Target, a HEAT repeat domain-containing protein from Sunxiuqinia (possibly one domain of it): MTTENSKKISIRTVERLNSADTSLAVQAITDLKETGNVNYIPVLVELLHTSSDQEVKSQVRVLLAEIKQTDAIPLLIQAIENKKYAGELQPLVSACWENGLDYSMHLSLFIDLVIEQELLVAFEAYTVITNMSGKISKEIVEKESRKLKEAMLKSDDQKKELMHDLLHFLPEFERGIEPQAY
Starting binder, a 71-residue minibinder: FPADRKDRIARIEKQFEELAEFLARLFPKIFKKAKSGDDGELDEDELRQAFRIVFKIVEYIFEYFIYRRKR

Predicted structure:
Amino acid sequence: MTTENSKKISIRTVERLNSADTSLAVQAITDLKETGNVNYIPVLVELLHTSSDQEVKSQVRVLLAEIKQTDAIPLLIQAIENKKYAGELQPLVSACWENGLDYSMHLSLFIDLVIEQELLVAFEAYTVITNMSGKISKEIVEKESRKLKEAMLKSDDQKKELMHDLLHFLPEFERGIEPQAY
Amino acid sequence: FPADRKDRIARIEKQFEELAEFLARLFPKIFKKAKSGDDGELDEDELRQAFRIVFKIVEYIFEYFIYRRKR
Repeated sequence: MTTENSKKISIRTVERLNSADTSLAVQAITDLKETGNVNYIPVLVELLHTSSDQEVKSQVRVLLAEIKQTDAIPLLIQAIENKKYAGELQPLVSACWENGLDYSMHLSLFIDLVIEQELLVAFEAYTVITNMSGKISKEIVEKESRKLKEAMLKSDDQKKELMHDLLHFLPEFERGIEPQAY
Repeated sequence: FPADRKDRIARIEKQFEELAEFLARLFPKIFKKAKSGDDGELDEDELRQAFRIVFKIVEYIFEYFIYRRKR
């Protein structure tokens, strides 16, 4: 038995999202801002992957960038981890820092993206990391720092520069491990 | 939810500033390397990457302008 949300997606809405008529698809995306739920994220990611309509893709990017429900985090992470969507990494990772959700539990994934991806995607992942606000243990910070140091030995100069900046940043998580007082 | 939109815009502006500062450090190193007569294969790849980064900044500016003006 799963403990996921019992909310369902509307087949009619999915059909509208996949419409060849730009206006119909864009209106469906707009409607999801008001009435949608996180279970539409896989449909939106698939649409980002399959659509050749740049306005539709732009509107999907904006919707993902505006999601505030924390339940979206595992679904966005799953999309980023899915090799099917490797071509969509830039907009997917960008949405993560744009929407302001806290991806601290997934530091290792974004460190891996900084190491593995071309500079533009790596910079997006760097931006996610520098906007993390959650608790990250000293053990995790030390592990990811060692991973970066090892990767820097093999990387080109541009990626080295970014990784160096990230390595300098990571100790900030140790100062922020304490609960923030407000 | 206006506070969240304002925060997103601030994150985008900060990201542009950080990217611009990063590129400002990166470009002199790329041009210095190309002038030194290093391996032509290496210089070509670095120049290609620099151009892709510039085009990405242009794309961010267009997206930022459109996004900010959607109201």

What does a binder meet on this target? HEAT repeats are paired helices that stack into a long scaffold, and the site here lies mostly on such helices. It mixes greasy and aromatic residues (W97, L119, L120, F123) with many acidic ones (E66, E98, E124, D157, E161, D165).

The starting binder lays two helices on it. On helix 1, I12, Q15, L19, F22 and L26 run along the greasy strip and its edge, while R8, R25, K29 and K33 pair with target acids. On helix 2, I53 touches L119, and K56, Y60, E63 and Y67 reach polar or charged residues. All of this is modelled: structures and outcomes alike are computer estimates drawn from predicted interfaces, and no binding has been measured.

## Round 1: L26Y

L26 sits on binder helix 1 and packs against target Q158. What happens if this leucine becomes a tyrosine, by the mutation L26Y?

Result: predicted affinity falls sharply, and the starting design remains the running best. The variant gets no reliable placement on the target, so there are no new contacts to read. A likely reason is size: tyrosine is bulkier than leucine and carries a polar hydroxyl, which may not suit the space beside Q158.

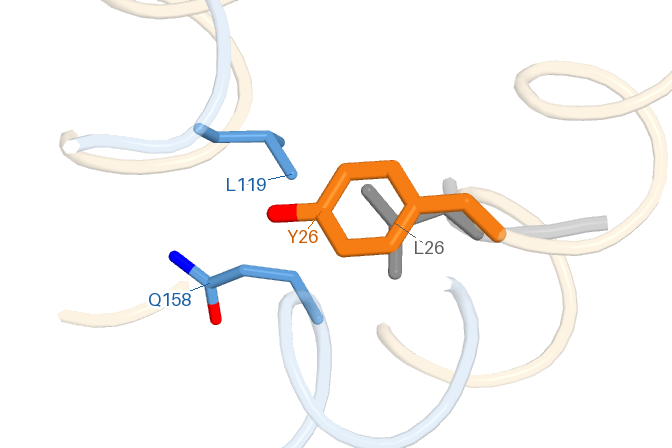
Close-up of L26Y near target residues L119 and Q158, with the old side chain gray, the new one orange and the target blue. Throughout, dashed lines are the polar contacts of just the one model drawn; the text goes by what most predictions agree on, which may be fewer bonds.

## Round 2: F22H

F22, also on helix 1, is surrounded by target L119, F123, E161 and L162. Can a histidine do the work of this phenylalanine, as F22H asks?

Result: F22H is predicted to be strongly deleterious, and the running best stands. Again the variant has no dependable pose. Histidine keeps an aromatic ring, but a smaller and more polar one, so it probably makes a poorer partner for L119, F123 and L162.

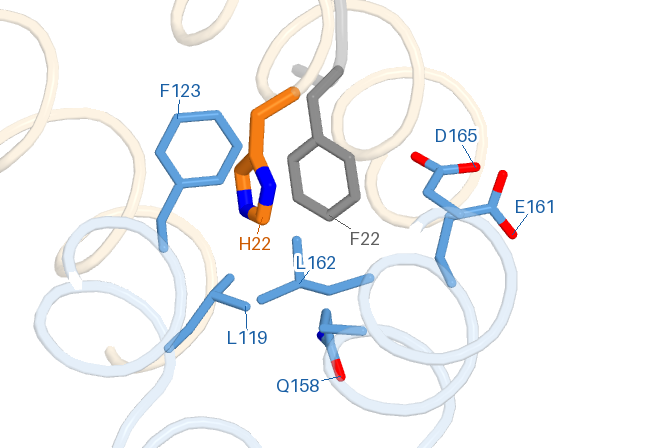
Close-up of F22H, laid onto the earlier design's pose, near target residues L119, F123, Q158, E161, L162 and D165.

## Round 3: Y64K

Y64 is on helix 2 and makes no lasting contact with the target. Does Y64K, which puts a positive charge there, change anything?

Result: the mutation is predicted to be neutral, so the running best is unchanged. The contacts do shift. K64 forms a salt bridge with target E98 and a hydrogen bond with S94, while Q15, I57 and Y60 each gain a contact. Against that, binder R52 loses its salt bridge with target E118. Perhaps the new charge pair is offset by the lost one.

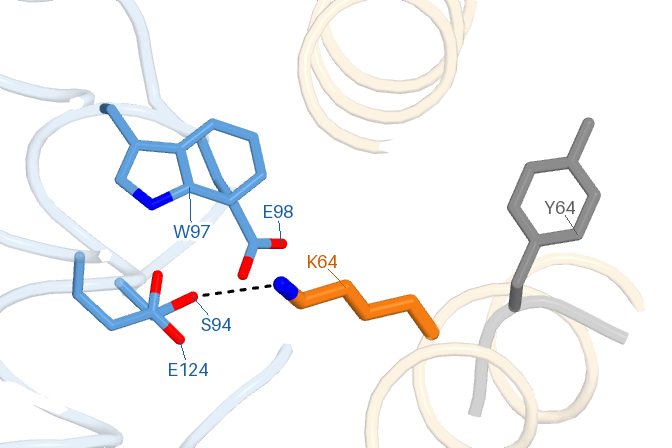
Close-up of Y64K near target residues S94, W97, E98 and E124.

## Round 4: R8Y, Q15N, E46Q, Q49M

Here four positions change at once. On helix 1, R8 pairs with target E66 and E98, and Q15 lies against W97, F123 and T127. On helix 2, E46 sits near the like-charged D157, and Q49 is only marginally in touch with the target. How does the set R8Y, Q15N, E46Q and Q49M fare?

Result: the combination is far inferior by the score, and the running best is kept. No trustworthy pose emerges, so the four effects can't be separated. One plausible contributor is R8Y, since tyrosine lacks the positive charge that pairs with E66 and E98.

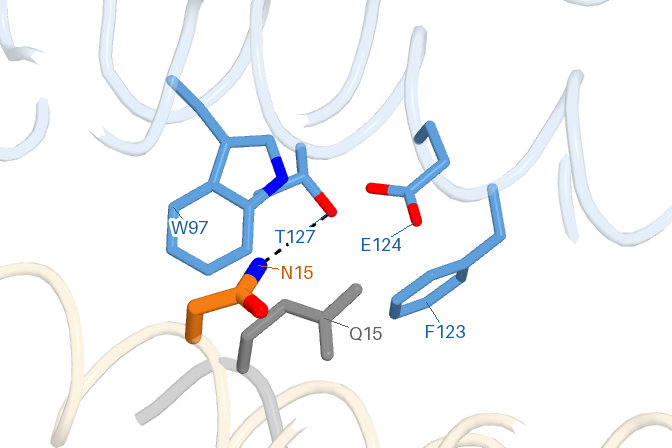
Close-up of Q15N near target residues W97, F123, E124 and T127.

## Round 5: R25K, I53A

R25 on helix 1 bridges to target E161 and D165, and I53 on helix 2 packs on L119. What if the first becomes a lysine and the second shrinks to alanine, as R25K and I53A?

Result: predicted affinity increases, and this pair becomes the running best. K25 keeps both salt bridges, as expected when one positive side chain replaces another, and A53 still touches L119. Nearby, L26 gains E161, K56 gains E118 and I57 gains L119, although R52 and E63 lose their salt bridges with E118 and R61. The smaller alanine may let its neighbors settle closer, but the two mutations came together and neither can claim the gain.

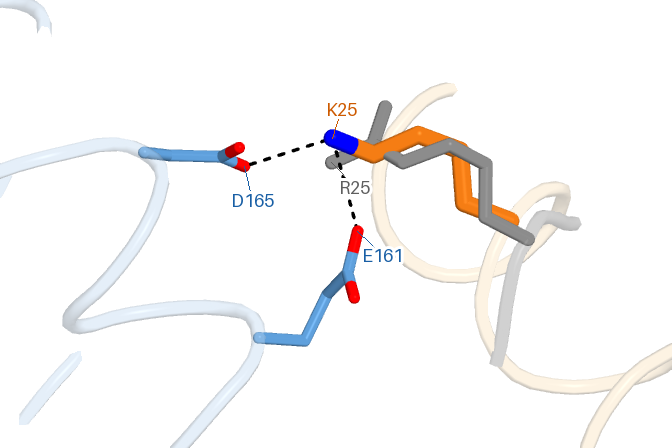
Close-up of R25K near target residues E161 and D165.

## Round 6: R8H, R11H, Q15D, I57V

Three of these positions are on helix 1: R8 pairs with E66 and E98, R11 packs on W97 and hydrogen-bonds to the target backbone there, and Q15 packs on W97, F123 and T127. The fourth, I57 on helix 2, lies on L119 and L120. Can the site accept R8H, R11H, Q15D and I57V together?

Result: predicted affinity is lower, and the running best stays. The binder is placed differently: H8 has no lasting contact, H11 and D15 are left only near Q158, and V57 moves to F123. Weaker positive charge at 8 and 11, plus a new negative charge at 15 on an acidic surface, could explain the shift, though the set can't be untangled.

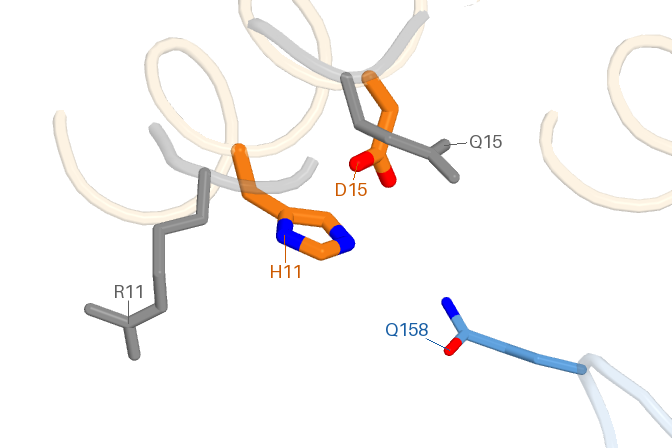
Close-up of R11H and Q15D, with the old binder laid onto the new pose, near target residue Q158.

## Round 7: L26I, Q49K, Y64K, Y67E

Y64K returns, now with company. L26 packs on Q158 and E161, Q49 is barely in reach of D156, and Y67, near the end of helix 2, packs on target S58. What do L26I, Q49K, Y64K and Y67E do as a group?

Result: the group is far superior by the score and becomes the running best. I26 keeps both of its predecessor's contacts. K64 now bridges to E98 and E124, bonds to S94 and packs on W97, while K49 and E67 make no steady contact. I57 and I61 also gain F123. Lysine's charge suits the acids around position 64, but Y64K alone was neutral in the starting design, so the gain belongs to the group.

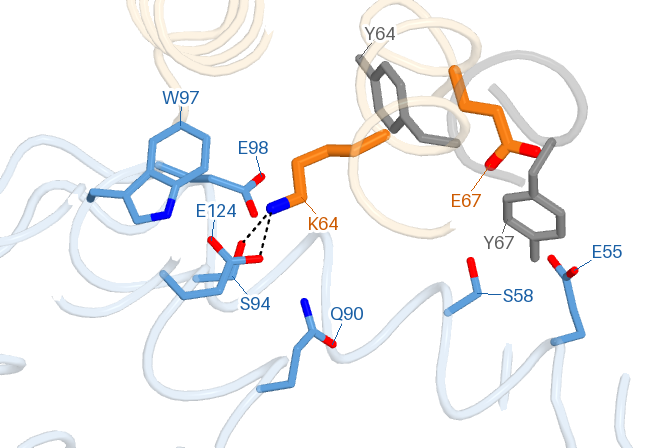
Close-up of Y64K and Y67E near target residues E55, S58, Q90, S94, W97, E98 and E124.

## Round 8: I57L

I57 on helix 2 packs on target L120 and F123. Does its isomer leucine, in I57L, fit any differently?

Result: predicted affinity rises, and I57L joins the running best. This mutation stands alone, so the comparison is clean. L57 keeps L120 and F123 and adds L119, while P2, far off in the loop, loses Q69. Leucine has the same size as isoleucine but a different branching, which probably lets it reach more of the greasy patch.

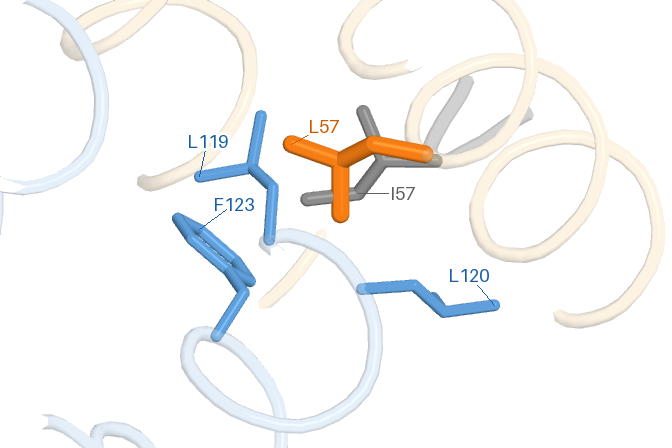
Close-up of I57L near target residues L119, L120 and F123.

## Round 9: E18L, R71N

E18 on helix 1 lies at the margin of F123, Y126 and T130. R71, the last binder residue, is just within reach of target K33 and Q59. Is anything gained by E18L and R71N?

Result: the pair is predicted to be deleterious, and the running best remains. Yet contacts increase: L18 packs on Y126 and T127, and N71 on V62. The contacts therefore don't explain the drop, a reminder that more touching is not always a better score.

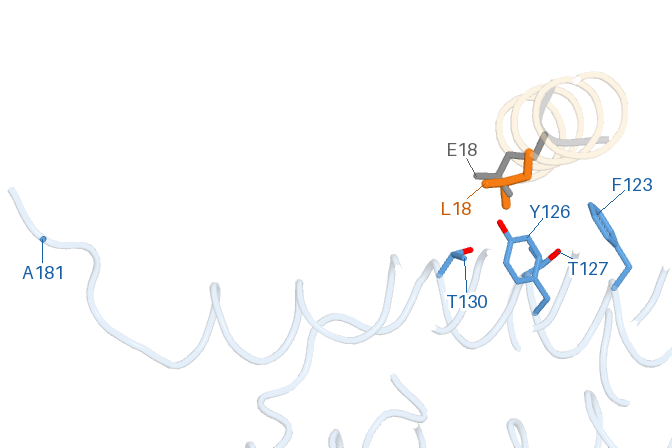
Close-up of E18L near target residues F123, Y126, T127, T130 and A181.

## Round 10: R5Y, I12L

R5, at the start of helix 1, bridges to target E66 but sits near the like-charged K33 of the target. I12 packs on W97. How do R5Y and I12L score together?

Result: predicted affinity drops steeply, and the running best holds. The variant has no reliable pose. Tyrosine can't replace arginine's salt bridge with E66, which may contribute, but the share owed to I12L is unknown.

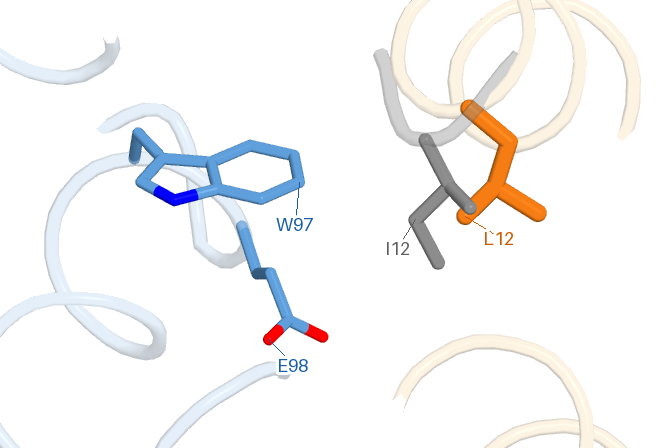
Close-up of I12L, laid onto the earlier design's pose, near target residues W97 and E98.

## Round 11: E18L, I30L

E18L comes back, this time beside I30L. I30 is on helix 1, at the fringe of Q158. Does this pairing move the score?

Result: hardly at all; it is predicted to be neutral, and the running best is retained. L18 and L30 stay as marginal as the residues they replace, and I26 loses E161. Side chains at the edge of an interface probably have little leverage.

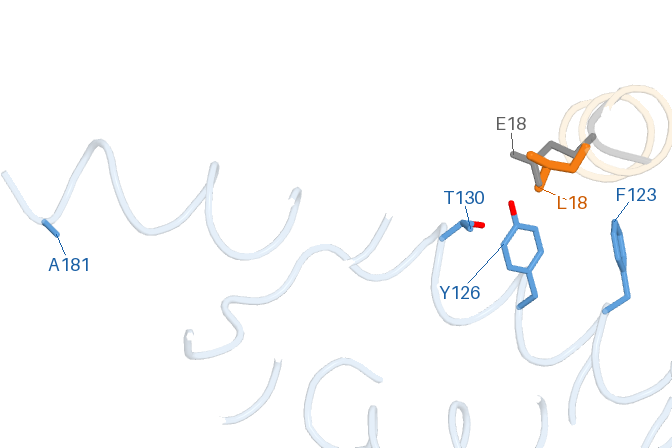
Close-up of E18L near target residues F123, Y126, T130 and A181.

## Round 12: E44K

E44, on helix 2, makes no steady contact with the target. Does reversing its charge, by E44K, matter?

Result: E44K is far inferior by the score, and the running best stays. K44 makes no steady contact either, so the interface offers no explanation. An effect within the binder itself is possible, but nothing here shows one.

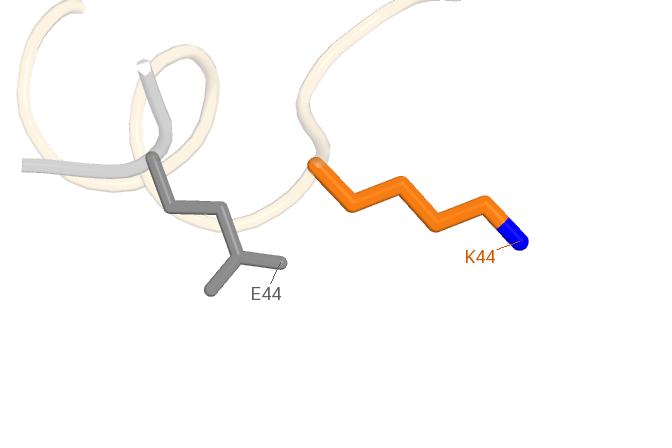
Close-up of E44K, with the old binder laid onto the new pose and no target residue close enough to be drawn.

## Round 13: E18L, E44K

What if E44K is combined with E18L?

Result: the pair is predicted to be neutral, and the running best is unchanged. L18 remains marginal and K44 remains out of contact, while R8 and R11 now come near the like-charged target residues R61 and K68. Why E44K is costly alone but not here, the contacts don't say, so the verdict on position 44 deserves caution.

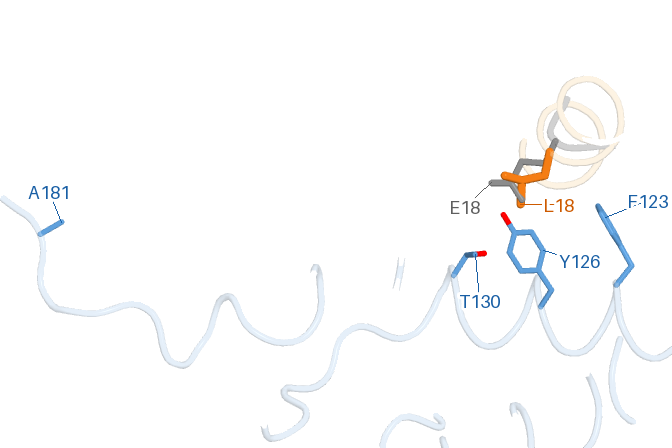
Close-up of E18L near target residues F123, Y126, T130 and A181.

## Round 14: I12M, Q15M, L19Q, I26L

Four helix 1 positions facing the target change together: I12 on W97, Q15 on W97, F123 and T127 with hydrogen bonds to E124 and T127, L19 on F123, and I26 on Q158 and E161. Can I12M, Q15M, L19Q and I26L rebuild this face?

Result: predicted affinity is much lower, and the running best survives. M12 keeps W97 and adds E98, and Q19 keeps F123 and bonds to T127. But M15 loses F123, T127 and both hydrogen bonds, L26 loses Q158, and R11 loses its bond to the W97 backbone. Methionine's side chain is a poor hydrogen-bonding group, which fits the loss at 15, though the set hides each mutation's share.

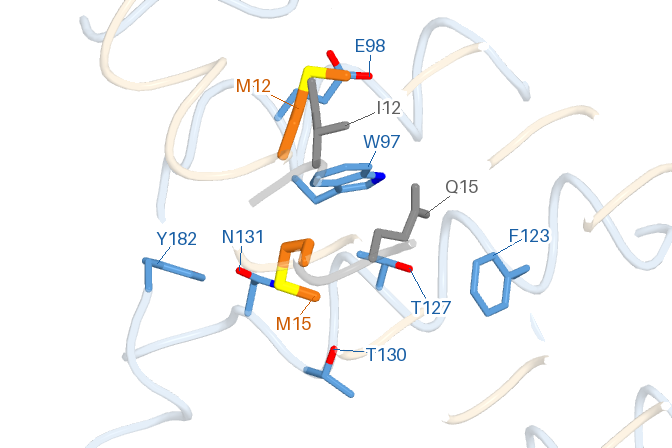
Close-up of Q15M and I12M near target residues W97, E98, F123, T127, T130, N131 and Y182.

## Round 15: F1N, I61S

F1, in the leading loop, has no lasting contact, while I61 on helix 2 packs on F123. What follows from F1N and I61S?

Result: the pair is predicted to be highly deleterious, and the running best is kept. No dependable pose is found. Serine is small and polar, so it likely gives F123 less to pack on, but F1N can't be excluded as a cause.

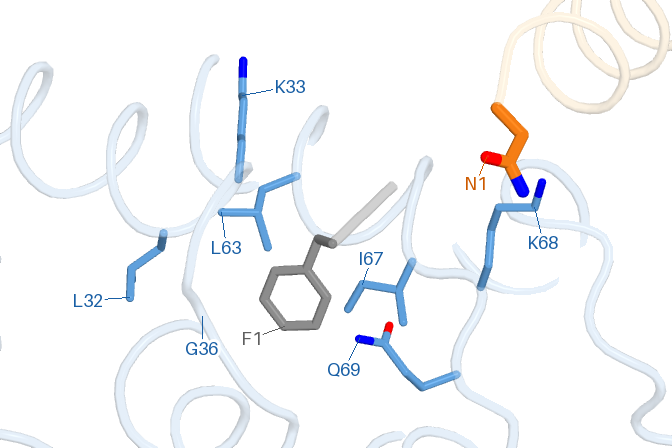
Close-up of F1N, laid onto the earlier design's pose, near target residues L32, K33, G36, L63, I67, K68 and Q69.

## What this target wants

The overall best is therefore the design from round 8, which carries R25K, I53A, L26I, Q49K, Y64K, Y67E and I57L, and its predicted affinity is far higher than the start's.

Final binder: FPADRKDRIARIEKQFEELAEFLAKIFPKIFKKAKSGDDGELDEDELRKAFRAVFKLVEYIFEKFIERRKR

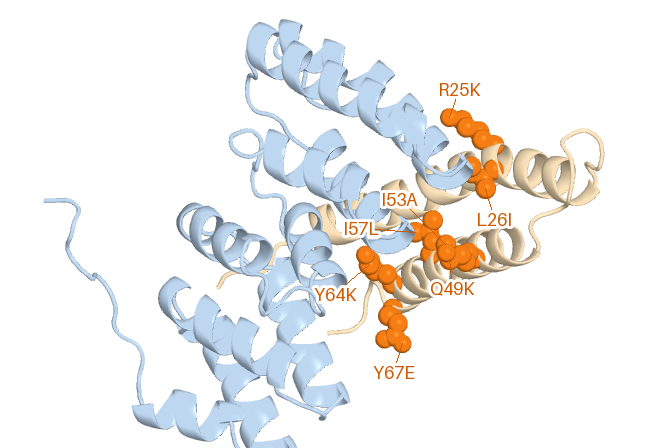
The whole final complex, target pale blue and binder pale orange, with the side chains that differ from the start as orange spheres.

Which positions carry the modelled interface? The greasy core is I12, L19, F22, I26, L57 and I61, set against W97, L119, L120, F123 and Q158. The predictions favor phenylalanine over histidine at 22 and leucine over isoleucine at 57, both tested alone. Tyrosine at 26 fails alone, whereas isoleucine there arrives in a winning group. Polar replacements at 19 and 61 appear only in losing groups, so the case against them is suggestive.

Around the core, the target's acids call for positive side chains: R5, R8, K25, K29, K33, K56 and K64. Lysine serves at 25, and at 64 it is neutral alone but part of a winning group. At 15, glutamine both packs and hydrogen-bonds; asparagine, aspartate and methionine all sit in losing sets.

What should be avoided? The predictions disfavor bulk at 26, a polar ring at 22, and, less certainly, loss of positive charge at 5, 8 and 11. Leucine at 18 never helps in any pairing, and lysine at 44 is risky for reasons the contacts don't reveal.